The target is a DUF4920 domain-containing protein from Alteromonadaceae.

Target sequence: MKKLISCSIILSALISSHSFALSDTLRLSEPVVKNAISETFGQALNTSLEKVTIAELANDSSKHLGKPFQVETKIAKVCQKKGCFFIAQQDEHVLRVSFKDYGFFIPTDSSGKTVLLAGELIQKEMSQQQAAHFTDDLQTESAAIRPGIVYEIVATSVQIPLS

Starting minibinder: NLKAATLRILYRMKASLHAQMDEITNRVKLTNDPPTPADERDLRRFDELWAKWKIVKALIRQVEAL

The two are predicted to dock like this:
């Protein structure tokens, strides 16, 4: 009976496998700030930046070029392989988010969370095929991205709740 | 001088790697689940580029410190 605690070691190994502690390998970056409620990736969040919404960025994109901002957004979907970009969403409004200079990534299990990010809009030029592909990722047809000019957020900081 | 010439080469390599990584992230489609074979090739290529990207950044730091 007392030596059957060896089953606890086997069970602990199974629990470790089922806990997916090894899934932490999907965290290519360490947070620069960590506290009891959140982790921040990239740079420490500059809370003095102008607060905007995803809807404002999507509806009036050209006015925001070259102006750093902070925005609270839902992460609709994260690149599952690396966390190297994600889709930010507010209602029907979506924007692709990339990371400045590929300097950091976010955890691949961040989908569904509401986060605070700091960044800037950039303007990209796309072919017709690329624009259609990008529109499919953004899941919007009435505000469809047309060939030529598209906008994307380049994040310098992403604060993600531990929740 | 050798330092300046070296940095010019390294910054050109850094810019080229950045552009290639941008091209890949623009192609990867998040609505594919599981990823297509094309998406998987793109993500493997991204890993190769990102490894070189980190090396070039480290070399730039070392040369600048000279």
């Amino acid at each position: 009976m007392k030596k059957l605690i060896s089953c606890s070691i086997i069970l602990s190994a199974l629990i470790s496998s089922h806990s997916f502690a090894l899934s932490d390998t999907l965290r290519l970056s360490e947070p620069v700030v960590k506290n009891a409620i959140s982790e921040t990736f990239g740079q420490a969040l500059n809370t003095s930046l102008e607060k905007v919404t995803i809807a404002e960025l999507a509806n009036d994109s050209s006015k925001h070029l070259g102006k750093p901002f902070q925005v609270e957004t839902k992460i609709a979907k994260v690149c599952q392989k690396k966390g190297c970009f994600f889709i930010a969403q507010q209602d029907e409004h979506v924007l692709r988010v990339s990371f400045k200079d590929y300097g950091f990534f976010i955890p691949t299990d961040s989908s569904g969370k509401t986060v605070l990010l700091a960044g800037e809009l950039i303007q990209k030029e796309m072919s017709q095929q690329q624009a259609a592909h990008f529109t499919d990722d953004l899941q919007t047809e009435s505000a469809a991205i047309r060939p030529g000019i598209v906008y994307e957020i380049v994040a310098t900081s992403v604060q993600i709740p531990l929740s | 001088n050798l330092k300046a010439a070296t940095l010019r080469i390294l910054y050109r390599m850094k810019a080229s790697l950045h552009a290639q990584m941008d091209e890949i992230t623009n192609r990867v489609k998040l609505t594919n689940d599981p990823p297509t074979p094309a998406d998987e090739r793109d993500l493997r290529r991204f890993d190769e580029l990102w490894a070189k990207w980190k090396i070039v950044k480290a070399l730039i730091r070392q040369v600048e410190a000279l």

All structures and binding effects described here are computational predictions, and none has been measured in an experiment.

What does Thr25→Gln, in the binder's first helix, do? Predicted binding is essentially unchanged. The model cannot reliably place the binder on the target with either threonine or the longer glutamine, so there are no contacts to compare. The starting design remains the current lead.

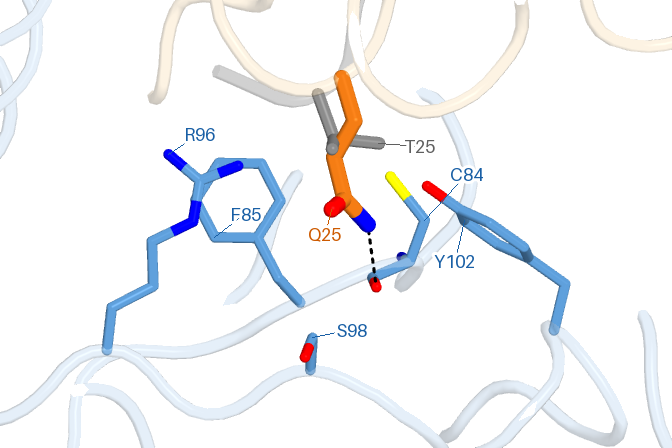
Thr25→Gln, with the old side chain in gray, the new one in orange, and target residues Cys84, Phe85, Arg96, Ser98 and Tyr102 in blue. Throughout, dashed lines are the polar contacts of just the one model drawn; the text follows the consensus of the predictions, so the two can differ.

How about Val28→Phe, in the loop between the binder's helices? This variant is far more likely to bind, by the model, and becomes the current lead. The binder now takes up a well-defined position, with Phe28 lying against the target's Cys79, Lys81 and Cys84 and its backbone hydrogen bonding to target His133. A broad aromatic ring probably covers this patch of target loop in a way that the short valine cannot.

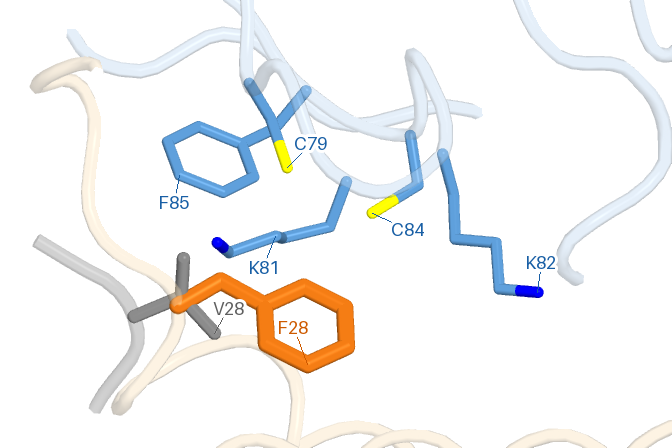
Val28→Phe beside target residues Cys79, Lys81, Lys82, Cys84 and Phe85.

What happens with Phe46→Gln, in the second helix? Predicted binding is reduced. Phe46 rests against the target's Lys82, Tyr102 and Phe105, whereas glutamine offers only a hydrogen bond to Lys82. Elsewhere the binder gains packing at Thr25 and Asp39 but loses contacts at Asp22, Trp50 and Trp53. A polar amide seems a poor substitute for a ring among these aromatic neighbors, and Phe46 stays.

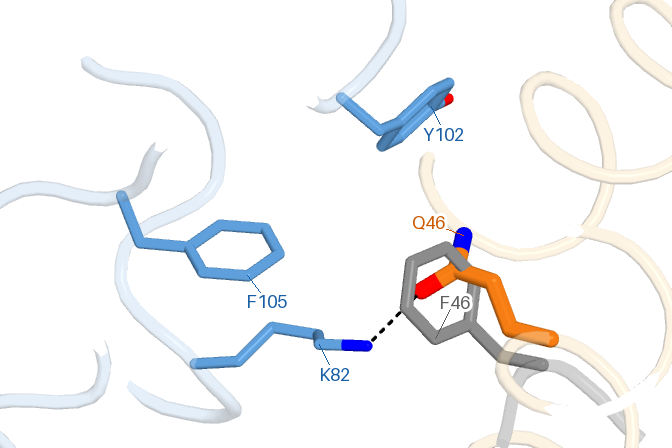
Phe46→Gln with the target's Lys82, Tyr102 and Phe105.

Does trimming a methyl group with Thr25→Ser matter? It does: the variant is predicted to bind worse than the current lead. Threonine packs against target Cys84 and Tyr102 and also hydrogen bonds to that tyrosine. Serine keeps the bond but loses the packing, which suggests that even this small piece of nonpolar surface is useful.

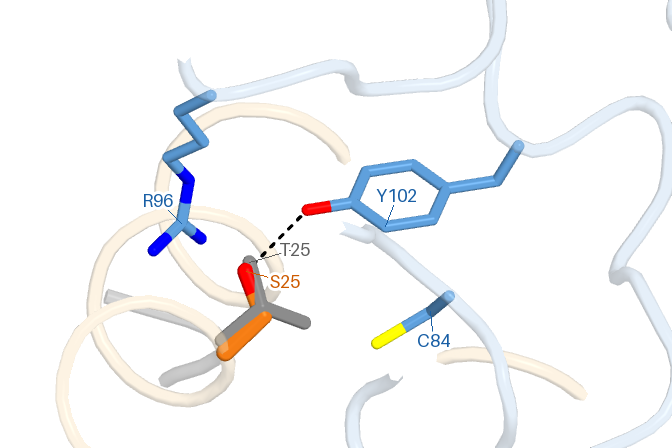
Thr25→Ser near target residues Cys84, Arg96 and Tyr102.

What if Asn26→Gly removes the neighboring side chain altogether? Predicted binding stays about level, and the current lead keeps its asparagine. A hydrogen bond from Asn26 to target Arg96 gives way to one from the glycine backbone to target His133. The two may roughly offset each other.

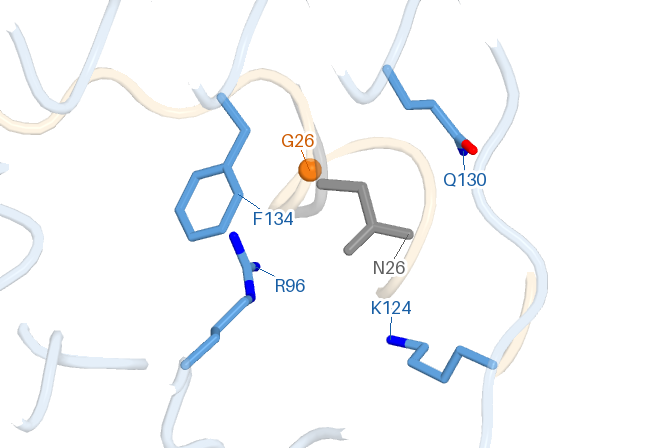
Asn26→Gly with target residues Arg96, Lys124, Gln130 and Phe134.

How does the first helix take Asp22→Glu, which puts the same charge on a longer arm? The result is expected to be a weaker binder. Asp22 sits against target Tyr102 and hydrogen bonds to it through both side chain and backbone. Glutamate keeps only the backbone bond and reaches a salt bridge with target Lys124, but also comes close to the negatively charged target Glu152. That repulsion and the looser hold on Tyr102 plausibly outweigh the bridge and the contacts gained by binder Phe28 and Trp50.

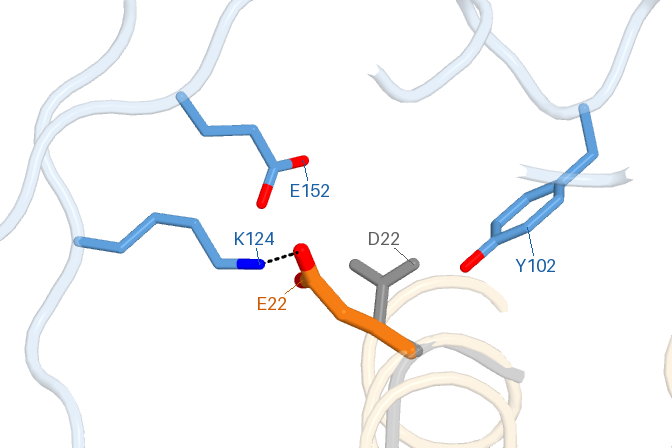
Asp22→Glu among the target's Tyr102, Lys124 and Glu152.

What comes of Thr25→Ile, which keeps the branched shape without the hydroxyl? The model predicts reduced binding. Isoleucine still packs against target Cys84 and Tyr102 and adds Phe85, while binder Asp39 picks up target Lys81, but the hydrogen bond to Tyr102 is gone. Taken with the serine round, this suggests that threonine suits the site because it supplies both packing and a hydroxyl.

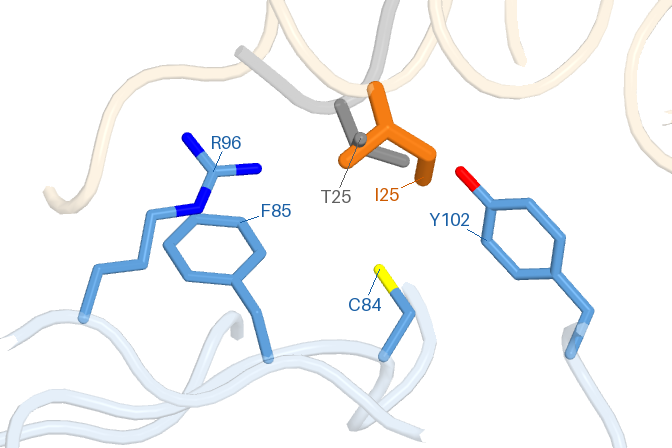
Thr25→Ile alongside target residues Cys84, Phe85, Arg96 and Tyr102.

What does adding a hydroxyl through Phe46→Tyr do? By the model, the variant is far less likely to bind. Where phenylalanine nestles among target Lys82, Tyr102 and Phe105, tyrosine leaves the whole binder without a reliable placement. The hydroxyl may lack room or a bonding partner, but there are no dependable contacts to confirm either idea.

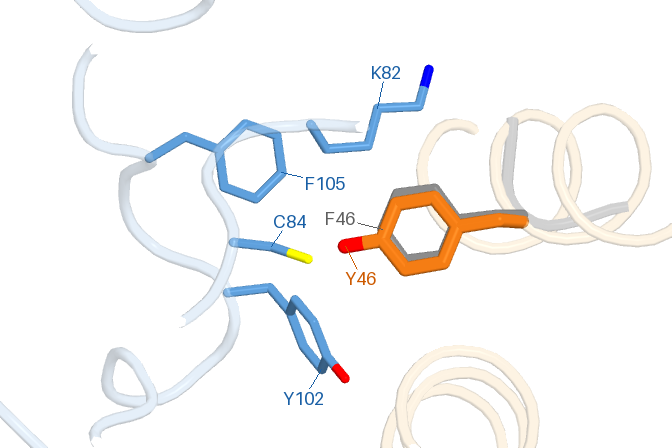
Phe46→Tyr laid onto the earlier design's pose, with target residues Lys82, Cys84, Tyr102 and Phe105.

How does Met21→Phe, in the first helix, compare with the current lead? It is predicted to destabilize the complex. Both side chains lie against target Tyr102, but the mutation costs the hydrogen bond from this position's backbone to the tyrosine, and binder Phe46 loses touch with Tyr102 too. A rigid ring may fit this shared surface less readily than flexible methionine.

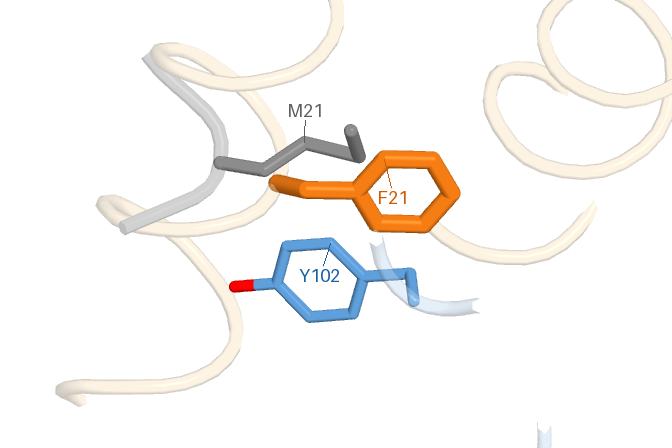
Met21→Phe next to the target's Tyr102.

And Asn32→Phe, in the binder's loop? This variant is predicted to bind worse. Asparagine only grazes target Gln80, while phenylalanine packs against it. Farther away, binder Trp50 gains a hydrogen bond to the backbone of target Tyr102, and binder Trp53 loses its packing on that residue. These mixed changes do not clearly explain the decline.

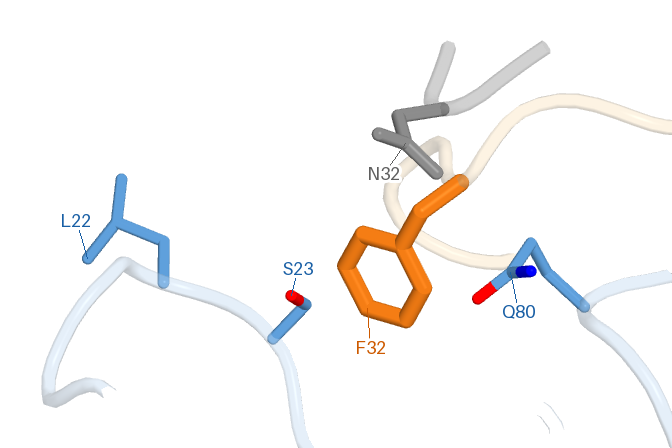
Asn32→Phe with target residues Leu22, Ser23 and Gln80.

What is the effect of Leu30→Gln, in the same loop? Predicted binding is sharply reduced. Leu30 sits among the target's Lys77, Phe85, Ile87 and Asp137, and its backbone hydrogen bonds to Asp137. Glutamine touches the same residues but loses that bond. Pressing a polar amide against Phe85 and Ile87 is probably costly as well, because it must shed water for neighbors whose side chains cannot hydrogen bond with it.

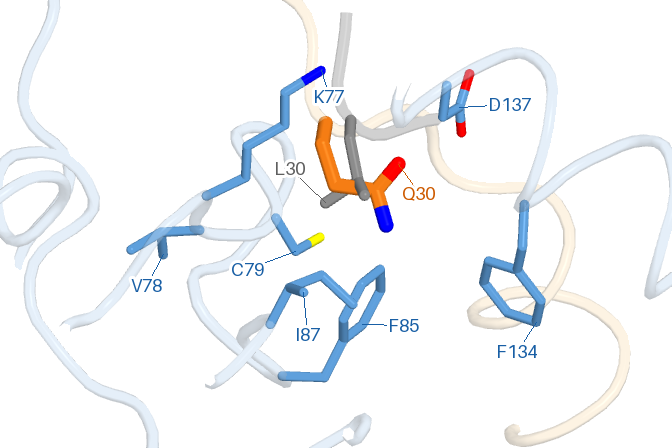
Leu30→Gln amid target residues Lys77, Val78, Cys79, Phe85, Ile87, Phe134 and Asp137.

Does Trp50→Ile, in the second helix, make a difference? Predicted binding is about the same, so the mutation is not carried forward. Tryptophan leans on target Phe105, whereas isoleucine merely brushes target Tyr102. Binder Asn32 gains packing on target Gln80 as binder Trp53 loses it on Tyr102. The large ring at position 50 appears to be dispensable.

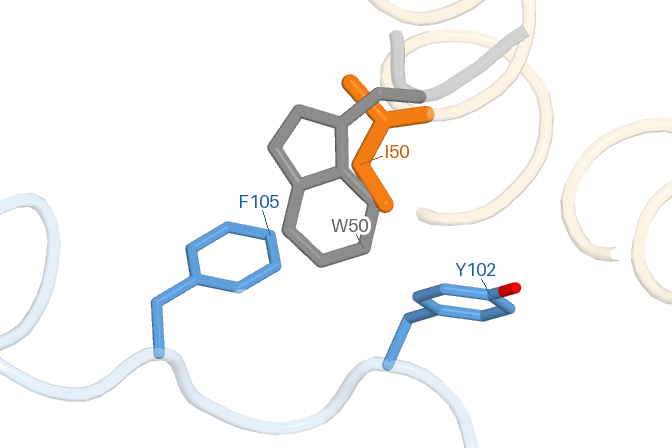
Trp50→Ile beside the target's Tyr102 and Phe105.

Where does Arg27→His, at the end of the first helix, leave the design? It is expected to be a weaker binder, and arginine stays. Arg27 makes only glancing contact with target His133, while the histidine's backbone hydrogen bonds to it. Binder Trp50 also gains a bond to the backbone of target Tyr102, so the contacts do not account for the loss.

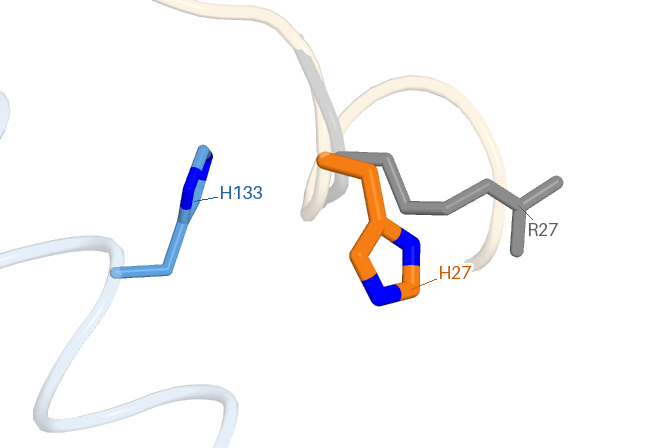
Arg27→His near target His133.

What follows from Trp53→Phe, in the second helix? Predicted binding is improved, making this the current lead. Trp53 packs against target Asp101 and Tyr102 and hydrogen bonds to the Asp101 backbone, and phenylalanine keeps only the Asp101 packing. Binder Trp50 gains its bond to the Tyr102 backbone, but that also appears in variants that fare worse. The smaller ring may simply fit more easily, though the contacts leave the reason open.

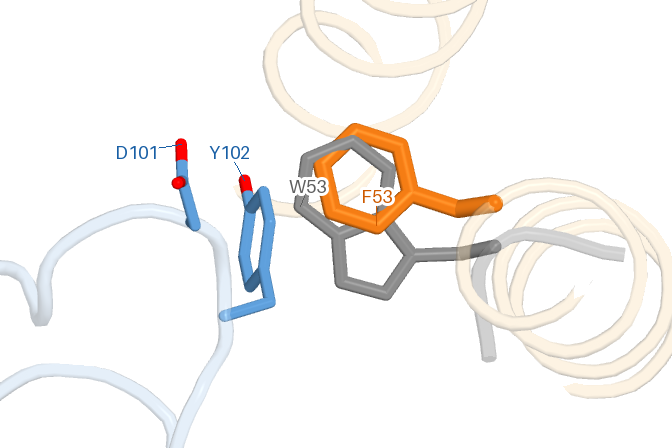
Trp53→Phe with target residues Asp101 and Tyr102.

How does this design respond to Phe46→Leu? It is predicted to bind much worse. Leucine keeps the contact with target Lys82 but loses Tyr102 and Phe105, and new contacts from binder Asp39 to target Lys81 and from binder Lys57 to the target's Asp101 backbone do not compensate. With glutamine, tyrosine and leucine all falling short, the site seems to need a ring that is both flat and wholly nonpolar.

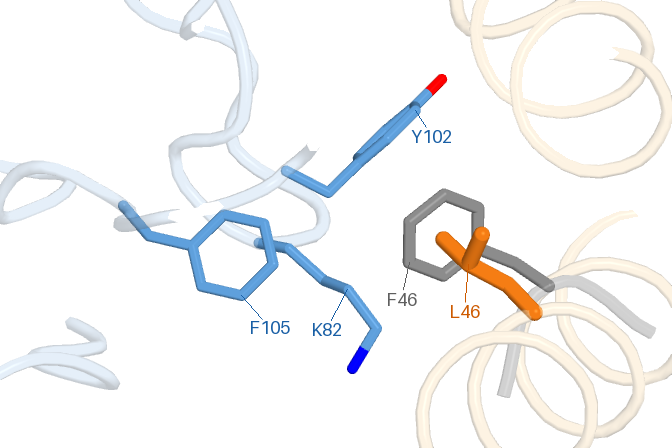
Phe46→Leu among target residues Lys82, Tyr102 and Phe105.

What about Lys57→Tyr, farther along the second helix? There is no clear change in predicted binding. Lysine only skims target Asp101, while tyrosine packs against it. An aromatic ring may gain little from lying beside a charged carboxylate, and the current lead keeps Lys57.

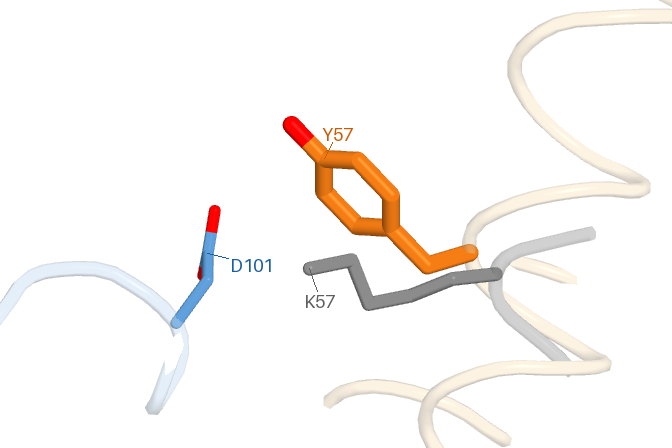
Lys57→Tyr next to target Asp101.

How does Trp50→Leu fare? It is predicted to stabilize the complex and joins the current lead. Leucine gives up tryptophan's hydrogen bond to the backbone of target Tyr102 but keeps the packing on target Phe105, which isoleucine lost in an earlier design. Binder Phe28 now also reaches target Lys82, and binder Lys57 forms a salt bridge with target Asp101. Shedding bulk while holding on to Phe105 may let the rest of the interface settle.

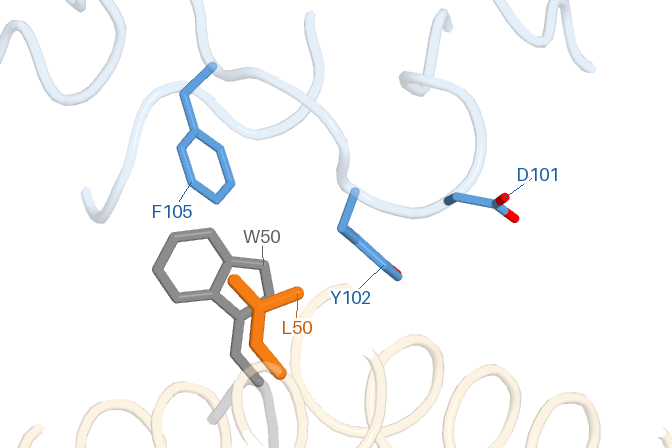
Trp50→Leu with the target's Asp101, Tyr102 and Phe105.

Does removing a loop charge with Lys29→Asn change anything? The variant is expected to bind about as well as the current lead, and lysine is retained. Lys29 lies against target His133, while asparagine makes only faint contact with target Gln80, Lys81, His133 and Asp137. The lysine's packing apparently contributes little.

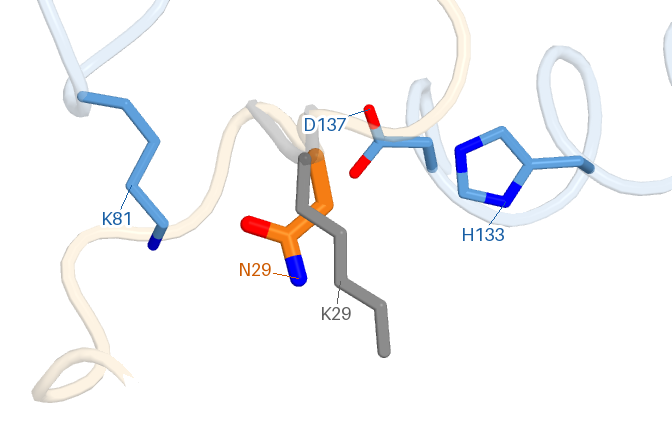
Lys29→Asn near target residues Lys81, His133 and Asp137.

What happens when Asn32→Pro restricts the loop's backbone? Predicted binding is effectively unchanged, so asparagine stays. Both residues pack against target Gln80 in this design. With proline, binder Lys29 adds a hydrogen bond between its backbone and that of Gln80, without evident benefit.

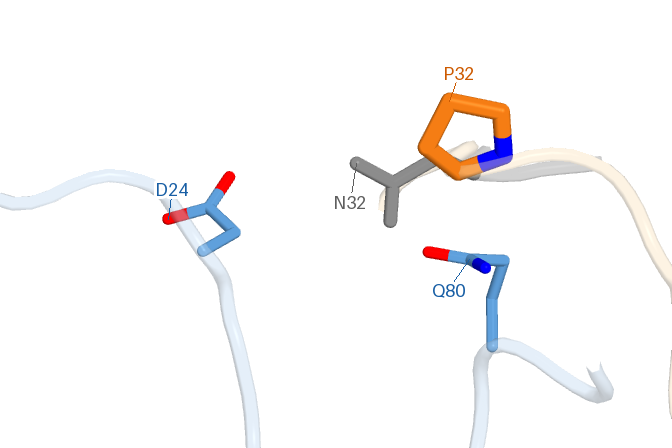
Asn32→Pro with target residues Asp24 and Gln80.

The best design in the series carries Val28→Phe, Trp50→Leu and Trp53→Phe. It has a confidently modelled interface and is predicted to bind far better than the starting sequence.

Final minibinder: NLKAATLRILYRMKASLHAQMDEITNRFKLTNDPPTPADERDLRRFDELLAKFKIVKALIRQVEAL

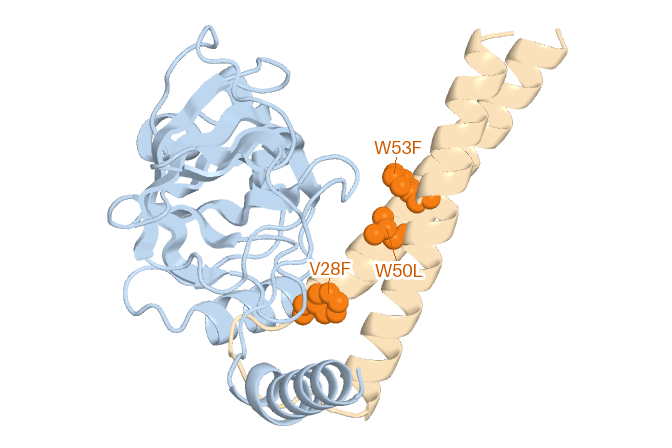
The whole final complex, with the target in pale blue, the binder in pale orange, and the side chains that differ from the start as orange spheres.

So what does this target want from a binder? The predictions favor nonpolar anchors at binder positions 28, 30 and 46. Phenylalanine at 28 covers the target loop around Cys79 and Cys84, leucine at 30 sits against target Phe85 and Ile87, and phenylalanine at 46 meets target Lys82, Tyr102 and Phe105. The largest swings in predicted binding all come from these positions.

Around target Tyr102, the model prefers a first helix with flexible methionine at 21, short aspartate at 22, and threonine at 25 to pack and hydrogen bond at once. On the second helix, it favors leucine at 50 and phenylalanine at 53 over bulkier tryptophans. Salt bridges complete the modelled interface, from binder Lys14 and Lys57 to target Asp101 and from binder Asp39 and Asp47 to target Lys81 and Lys82 respectively, although no round isolates their worth.

The predictions argue against glutamine at 30 or 46, against even close relatives of the binder's Phe46, Thr25 and Asp22, and against phenylalanine at 21 or 32 and histidine at 27. Binder positions 26 and 29 look more forgiving. Extra contacts alone are a poor guide here, and the favored side chains are those whose size and polarity appear to match their patch of the target.